User: What is the target?

Reply: It is archaeal 30S ribosomal protein S8, an RNA-binding component of the small ribosomal subunit. All structures and binding effects discussed here are computed, not measured.

User: Here are the sequences.

Target: MLHDPLADAISAVRNAEKAGKRECTIGKNSKMIREVLARMQETGYIEKFEVADTARGGKIKVLLSGKINDCKVIVPRYFVKKDEYEQWEKQFLPASGVGILLVSTSKGLASHRDVRGKLGGALVAYVY

Starting antibody Fv: VH: QVQLVQSGAEVKKPGASVKVSCRASGYTYKKYAVSWVRQAPGQGLEWMGWIIFDSEPTDYSQKLQGRVTMTTDTSTNTVYMELRTLQSDDTAVYYCARDDLGGDDGDYYGGMDVWGQGTTVTVSS VL: DVVMTQSPLSLPVTLGQPASISCRSSQSFDDEFVQSYLNWFQQGPGQSPRRLIYKISNRSSGVPDRFSGSGSGTDFTLKISRVEAEDVGVYYCMQFYRNVVTFGGGTKVEIK

Backbone model:
Amino acid sequence: MLHDPLADAISAVRNAEKAGKRECTIGKNSKMIREVLARMQETGYIEKFEVADTARGGKIKVLLSGKINDCKVIVPRYFVKKDEYEQWEKQFLPASGVGILLVSTSKGLASHRDVRGKLGGALVAYVY
Amino acid sequence: QVQLVQSGAEVKKPGASVKVSCRASGYTYKKYAVSWVRQAPGQGLEWMGWIIFDSEPTDYSQKLQGRVTMTTDTSTNTVYMELRTLQSDDTAVYYCARDDLGGDDGDYYGGMDVWGQGTTVTVSS
Amino acid sequence: DVVMTQSPLSLPVTLGQPASISCRSSQSFDDEFVQSYLNWFQQGPGQSPRRLIYKISNRSSGVPDRFSGSGSGTDFTLKISRVEAEDVGVYYCMQFYRNVVTFGGGTKVEIK
Repeated sequence: MLHDPLADAISAVRNAEKAGKRECTIGKNSKMIREVLARMQETGYIEKFEVADTARGGKIKVLLSGKINDCKVIVPRYFVKKDEYEQWEKQFLPASGVGILLVSTSKGLASHRDVRGKLGGALVAYVY
Repeated sequence: QVQLVQSGAEVKKPGASVKVSCRASGYTYKKYAVSWVRQAPGQGLEWMGWIIFDSEPTDYSQKLQGRVTMTTDTSTNTVYMELRTLQSDDTAVYYCARDDLGGDDGDYYGGMDVWGQGTTVTVSS
Repeated sequence: DVVMTQSPLSLPVTLGQPASISCRSSQSFDDEFVQSYLNWFQQGPGQSPRRLIYKISNRSSGVPDRFSGSGSGTDFTLKISRVEAEDVGVYYCMQFYRNVVTFGGGTKVEIK
């Protein structure tokens, strides 16, 4: 069976947040997972994250801030043109100006707020 | 229990338009996309486009761009496909199919997990 | 522009024997999430298509375990370990890439 480690990681964060926990542990350490967590940290949706147990491939400890109402991967990864983010905000985010779409662009993973009007890319996840 | 029910067969003349409906039962289209696929007699499957129900993002095949429009009606849980300027090579069975966006978790693309029964469109003079 | 090429186009088989259908993409998909968009469909005579396999190797509900899917990169395979009479029909692979759905040309499986 193919696994989606990013989906598992985001689900772990969402479930811990819903349970009111202060932290969660993600068992898979990958560059994509770290990039997503970094964007979530930069936008205030998590407090921080750090890699632990590096001798065994590493785990990621996430400190939660209680700011996440929902987060989920977007499947399939729809491709969005630079001027078409509004319709995708309406699809995945609850209101104008609320939440972020994480977009894989030619310049890396970004919040849609930083790239609208500038770069398109593949939708990866939403957080709000 | 999940079903897609399409409108009935159509006979059209060249130059006309056809609008095929696809109504879901057993679920709402919300959080799902619908693709339209056609099959000319004796031919393979040809994708026409998809539409996401609630906010209506769409994409159409390059071949049909400009002739096809997909829309939704939230009050009846129905998706429509309209094909304009019909010609004889548009004669086909037209299917709608649900794009499964990963069940409850949304973590995989399981596209076209439920198909309609098909709508035969015949274009002849 | 992605082209999905299936081989063979026609596959006569003997009941109880294995069958294998190849699907090749014109473009390599190195992103693991894009590879998970590879599906297989079967269309029996006079019927709507039905999904057999999603996400390269996952069987849809109600699909017998004699069907299996595998592959990576540009090369994907559907295998039937022992063909039964009900397996006749046309088989299609399908890929989603950059908003476009592309079907393979189909492989007709028929009993000899």

Where is the site?

Reply: It centres on the target's Ile74 to Phe79 loop, with neighbouring strands and helices, including the helix bearing Trp88 and Gln91. Target residues have no prefix, while H: and L: mark the antibody's heavy and light chains, each numbered sequentially.

User: Does L:Asp31Gly/L:Asn99Ile push affinity up or down from the parent sequence, our best design so far?

Reply: Sharply down, by prediction. The variant cannot be placed reliably on the target. L:Asp31 has no stable contact, but L:Asn99 lies against Phe79 and hydrogen-bonds to its backbone. An isoleucine side chain cannot make that bond, which may explain the loss.

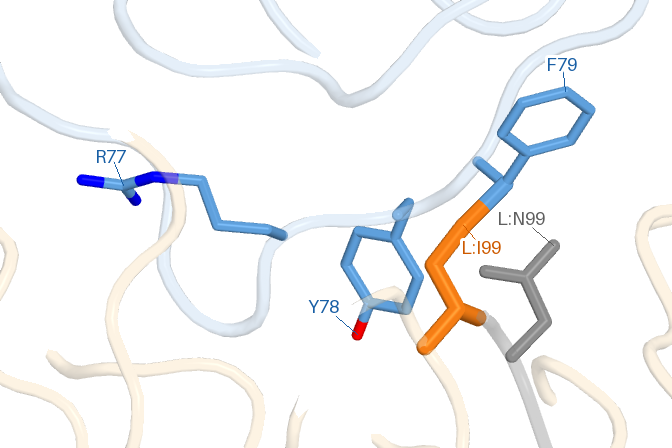
L:Asn99Ile near Arg77, Tyr78 and Phe79, with the old side chain gray, the new one orange and target residues blue. Throughout, dashed lines are the polar contacts of just the one model drawn; some don't hold up in repeat predictions, and the text doesn't count them.

User: After H:Asp104Tyr/H:Tyr108Trp/L:Asn58Leu, how well does the antibody bind?

Reply: Less well, the prediction says. Neither new aromatic finds a steady partner, and L:Leu58 only grazes Met1 and Leu2. Despite some added packing elsewhere, L:Tyr37 loses its hydrogen bond to the Arg77 backbone. The extra bulk seems to buy little.

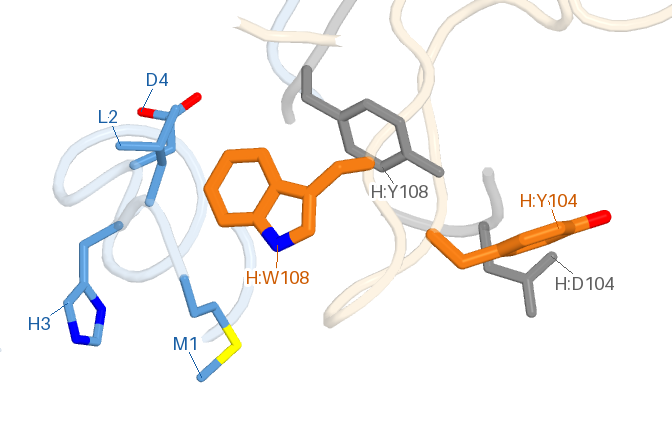
H:Tyr108Trp and H:Asp104Tyr with Met1 to Asp4, the old binder overlaid on the new pose.

User: Claim: H:Leu101Ile/H:Asp105Ser beats the parent sequence. Agree or disagree?

Reply: Disagree; predicted binding is about equal, so the parent sequence stays. H:101 moves from Val75 to Tyr78, and L:Tyr37 picks up Val75. H:105 gives up its Arg14 salt bridge and backbone hydrogen bond to Lys72. Either those bonds matter little or the new packing offsets them.

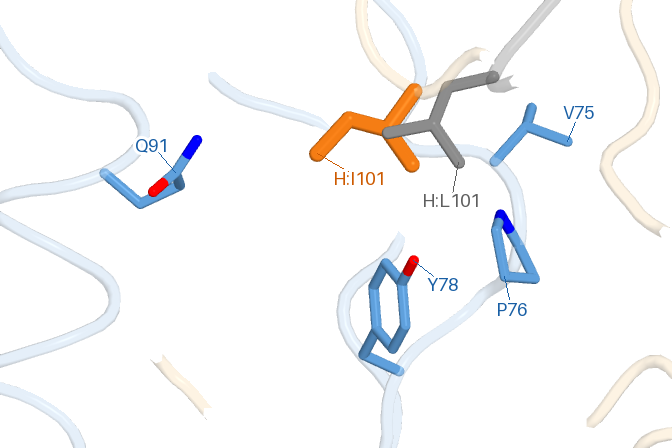
H:Leu101Ile among Val75, Pro76, Tyr78 and Gln91.

User: Which way does H:Gly106Asp/H:Tyr109Gly/L:Val101Thr move affinity?

Reply: Down, as modelled. H:Tyr109 covers Val75 and Pro76, and glycine leaves no side chain to do so. Neither H:Asp106 nor L:Thr101 engages the target. The antibody shifts, gaining a salt bridge from H:Asp104 to Lys72 but losing H:Pro57's contact with Gln87.

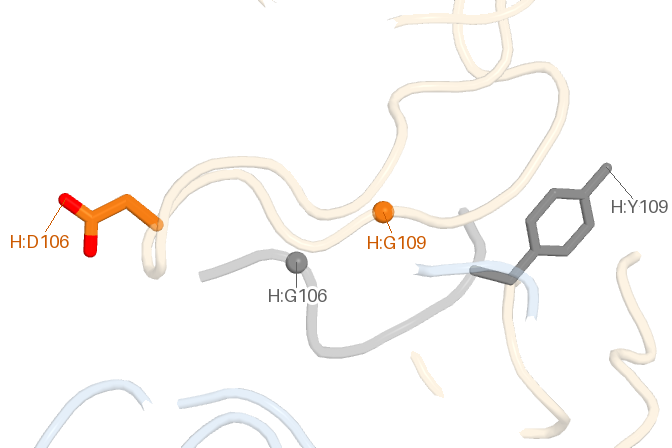
H:Gly106Asp and H:Tyr109Gly, the old binder overlaid on the new pose, with no target residue close enough to draw.

User: How does binding look after H:Leu101Ile/L:Phe33Trp/L:Val34Ile?

Reply: Better, by prediction, and this becomes the parent sequence. L:Phe33 rests on Met32 alone, whereas tryptophan also reaches Glu35, Ser104, Leu109 and Val124, and its backbone bonds to Arg77. H:Ile101 again meets Tyr78, and L:Ile34 brushes Arg77 and Ala122. The broad indole ring filling a largely nonpolar patch is the likeliest cause, though this step does not isolate it.

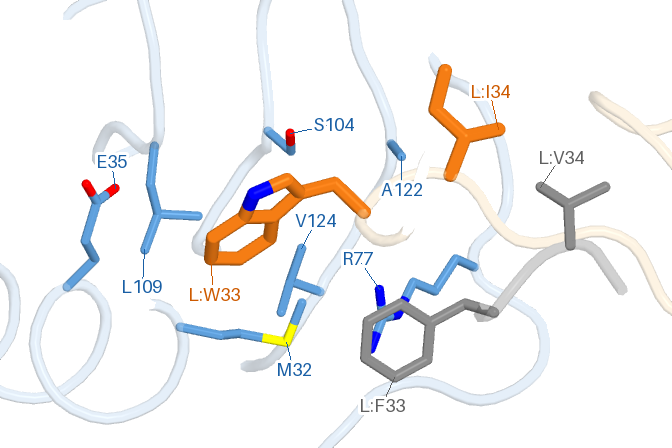
L:Phe33Trp and L:Val34Ile near Met32, Arg77, Leu109 and Val124, the old binder overlaid on the new pose.

User: Claim: H:Asp107Asn/L:Lys55Gly/L:Phe96Asp makes a better binder. Agree?

Reply: Disagree; it is predicted to bind far worse, with no trustworthy pose. H:Asp107Asn removes a negative charge near Asp8, and L:Lys55 has no steady contact to lose. Suspicion falls on L:Phe96Asp, which puts a charge where a ring sits against Pro76 and Tyr78.

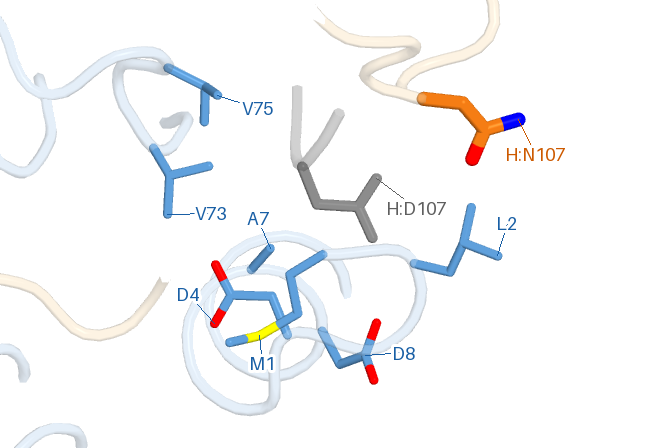
H:Asp107Asn near Asp4, Ala7 and Asp8, the variant overlaid on the earlier pose.

User: Does H:Asp54Lys/L:Trp33Phe/L:Gln35Gly raise or lower affinity?

Reply: It lowers the computed affinity. L:Phe33 keeps Met32, Glu35 and Ser104 but falls short of Leu109 and Val124. L:Gly35 loses glutamine's hydrogen bond and packing with Arg77, while H:Lys54 merely skims Gln91. This fits a preference for tryptophan, although losing the glutamine could also contribute.

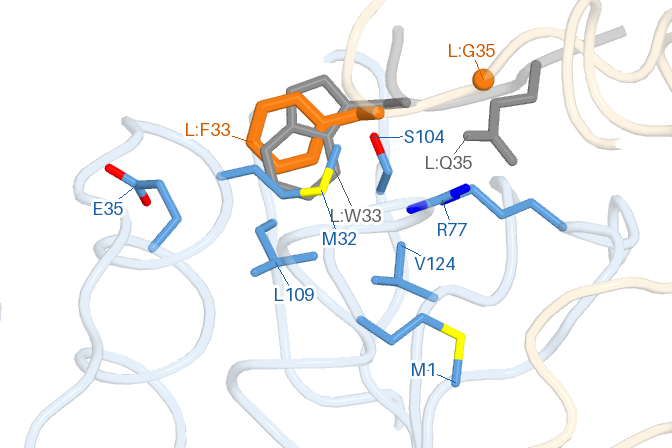
L:Trp33Phe and L:Gln35Gly with Met32, Arg77, Leu109 and Val124.

User: How well does H:Ser55Ala/H:Gly106Leu/L:Asn99Phe bind?

Reply: Much less well, by prediction, and its placement is uncertain. The substitutions remove the side chains that hydrogen-bond from H:Ser55 to the Gln87 backbone and from L:Asn99 to the Phe79 backbone. Leucine may also crowd H:106, beside Val73 and Val75. Any of these could be responsible.

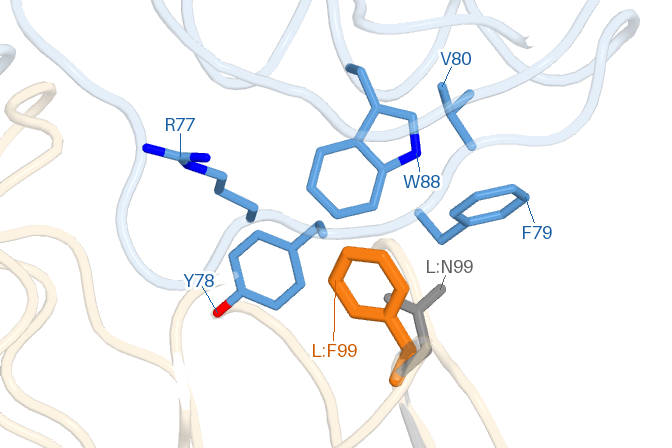
L:Asn99Phe near Tyr78, Phe79 and Val80, the variant overlaid on the earlier pose.

User: Claim: H:Asp54Gly/H:Gly102Ile/H:Asp105Ser improves on the parent sequence. Agree?

Reply: Agree, predicted binding improves, making this the new parent sequence. H:102 goes from no stable contact to nestling against Lys72, Phe92 and Tyr126, a good setting for a branched hydrocarbon. H:Ser105 trades a faint Arg14 contact for Asp8. Around H:Gly54, the backbones of H:Phe53, H:Ser55 and H:Glu56 gain hydrogen bonds to Gln91 or Gln87, perhaps through glycine's flexibility. Both loops may contribute.

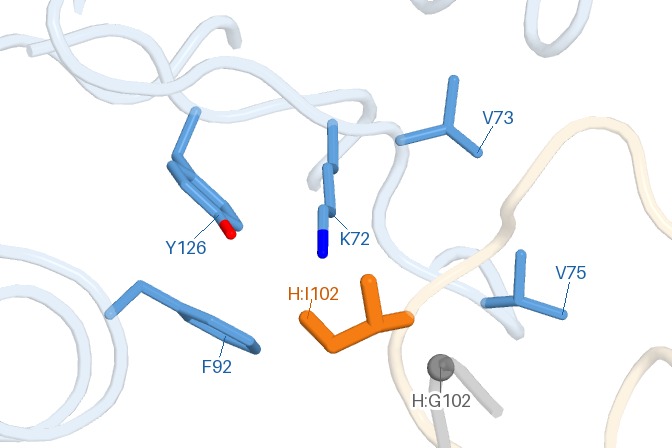
H:Gly102Ile among Lys72, Phe92 and Tyr126.

User: Is affinity up or down with H:Ile52Leu/H:Ser105Thr/H:Gly110Arg?

Reply: Down, as computed. H:Leu52 keeps Tyr78, Trp88 and Gln91, H:Thr105 moves from Asp8 to hydrogen-bond with Ser11, and H:Arg110 finds no partner. However, the backbones of H:Ser55 and H:Glu56 let go of Gln87. Leucine's different branching might disturb that loop.

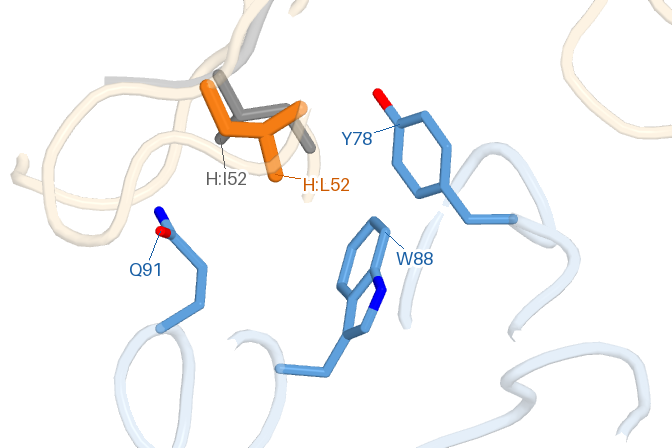
H:Ile52Leu against Tyr78, Trp88 and Gln91.

User: After H:Ile101Leu/H:Ile102Gly, how strong is binding?

Reply: Far weaker, by prediction. H:101 keeps Tyr78 but loses Phe92 and its backbone bond with Val75. Glycine vacates the Lys72, Phe92 and Tyr126 patch, and several backbone bonds to Gln87 and Gln91 also go. The isoleucines matter as a pair; since H:Leu101Ile appears earlier in a neutral step, I suspect H:102 matters more.

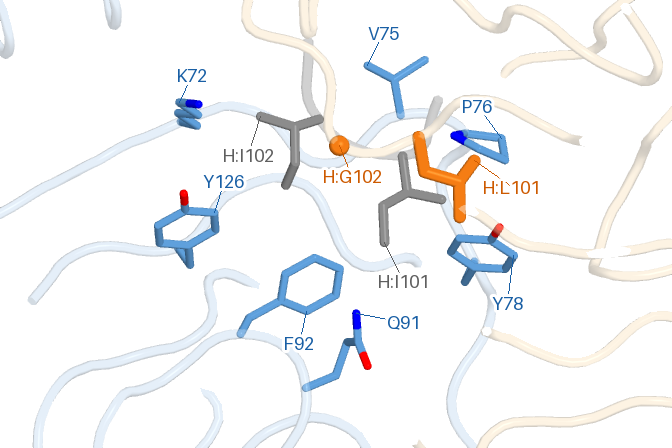
H:Ile101Leu and H:Ile102Gly with Lys72, Val75, Tyr78, Phe92 and Tyr126.

User: Claim: H:Phe53Tyr/H:Ser55Phe/H:Ser105Tyr binds more tightly. Agree?

Reply: Disagree; modelled binding is far worse. H:Phe55 retains Lys90 but none of serine's hydrogen bonds to Gln87 and Gln91, and H:Tyr53 loses the backbone bond to Gln91. H:Tyr105 adds contact with Ser11, evidently too little to compensate. A large ring at H:55 probably keeps the loop from hugging the helix.

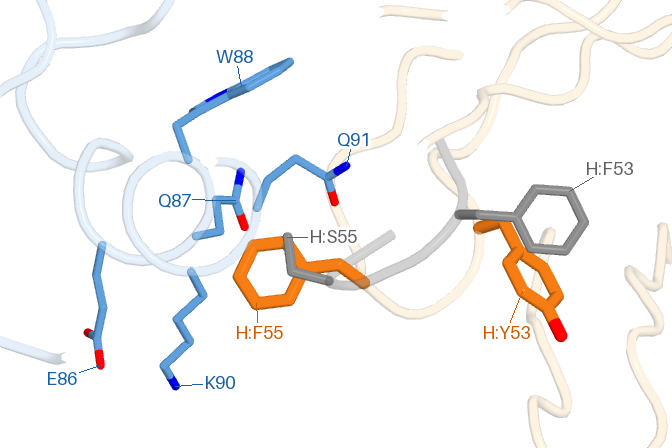
H:Ser55Phe and H:Phe53Tyr beside Gln87, Lys90 and Gln91.

User: Which way does H:Asp107Asn/L:Phe96Trp/L:Asn99Asp push affinity?

Reply: Steeply down, by prediction, leaving no dependable binding geometry. H:Asp107 has no steady contact here. Tryptophan may be too large for L:Phe96's place against Pro76 and Tyr78, and aspartate, though shaped like L:Asn99, cannot donate a hydrogen bond to the Phe79 backbone.

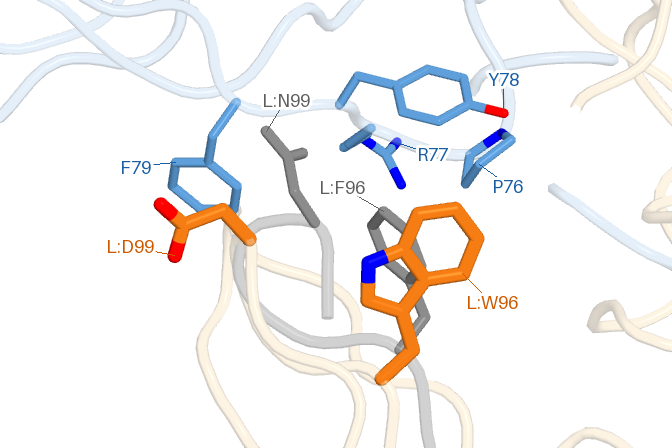
L:Phe96Trp and L:Asn99Asp along Pro76 to Phe79.

User: How well does it bind after H:Asp99Thr/H:Asp100Asn?

Reply: Better, by prediction, so both substitutions join the parent sequence. H:99 gains only a light touch on Pro76 and Tyr78, and H:100 still just grazes Val75. The contacts do not explain the gain. Removing negative charge near a nonpolar surface may make it cheaper to bury.

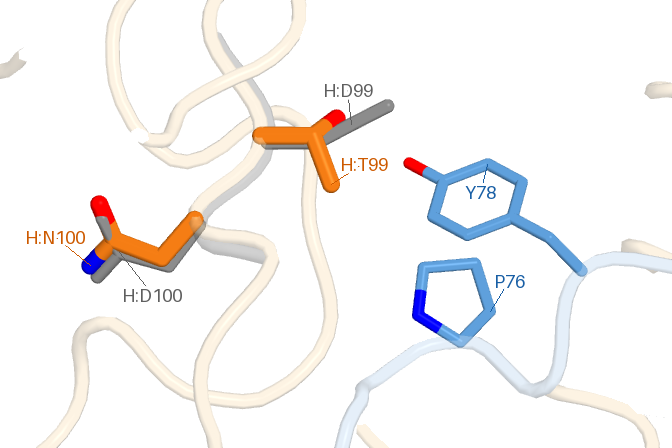
H:Asp99Thr and H:Asp100Asn near Pro76 and Tyr78.

User: Claim: H:Asn100Ile/H:Tyr109Arg/L:Phe96Leu outdoes the parent sequence. Agree?

Reply: Disagree; predicted binding is worse. H:Tyr109 lies across Leu2, Asp4 and Val75 and hydrogen-bonds to Asp4, while arginine holds none of them, despite Asp4's opposite charge. L:Leu96 keeps Pro76 but loses Tyr78, and H:Ile100 still only brushes Val75. The lost rings are the likely cost.

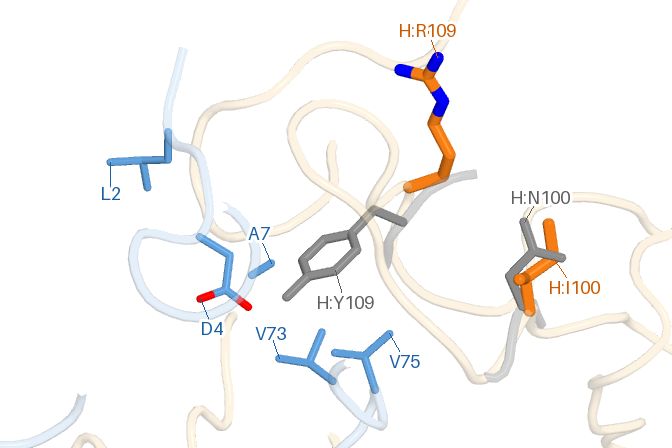
H:Tyr109Arg and H:Asn100Ile with Leu2, Asp4 and Val75.

User: Which design is best overall?

Reply: The one carrying H:Asp54Gly/H:Asp99Thr/H:Asp100Asn/H:Leu101Ile/H:Gly102Ile/H:Asp105Ser/L:Phe33Trp/L:Val34Ile. It is predicted to bind far better than the start, with a confidently modelled interface.

Final sequence: VH: QVQLVQSGAEVKKPGASVKVSCRASGYTYKKYAVSWVRQAPGQGLEWMGWIIFGSEPTDYSQKLQGRVTMTTDTSTNTVYMELRTLQSDDTAVYYCARTNIIGDSGDYYGGMDVWGQGTTVTVSS VL: DVVMTQSPLSLPVTLGQPASISCRSSQSFDDEWIQSYLNWFQQGPGQSPRRLIYKISNRSSGVPDRFSGSGSGTDFTLKISRVEAEDVGVYYCMQFYRNVVTFGGGTKVEIK

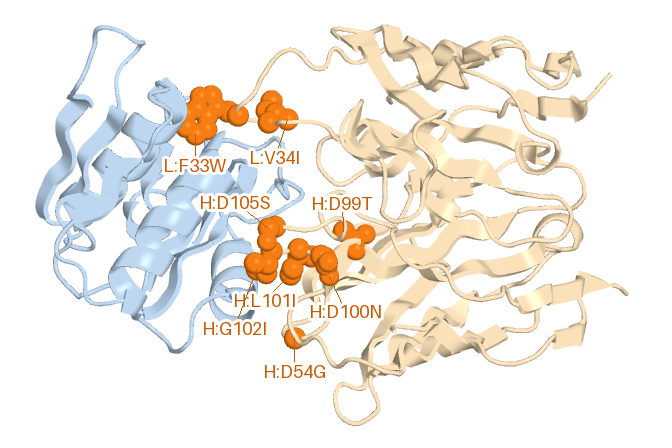
The whole final complex, with the target pale blue, the binder pale orange and side chains that differ from the start as orange spheres.

User: So what does this target want from a binder?

Reply: The predictions favor well-fitted nonpolar side chains: tryptophan at L:33 reaching Leu109 and Val124, isoleucines at H:101 and H:102 around Phe92, phenylalanine at L:96 against Pro76 and Tyr78, and tyrosine at H:109 over Val75. H:Trp50 and H:Ile52 cover Tyr78 and Trp88. Small polar residues supply hydrogen bonds, H:Ser55 to Gln87 and Gln91, and L:Asn99 to the Phe79 backbone. Neutral residues are favored over the aspartates at H:99 and H:100.

The predictions argue against replacing L:Asn99, H:Ser55 or L:Phe96, stripping side chains that cover nonpolar patches, and adding bulk with nothing to rest against. Every step combines substitutions, so each single-position preference remains an inference.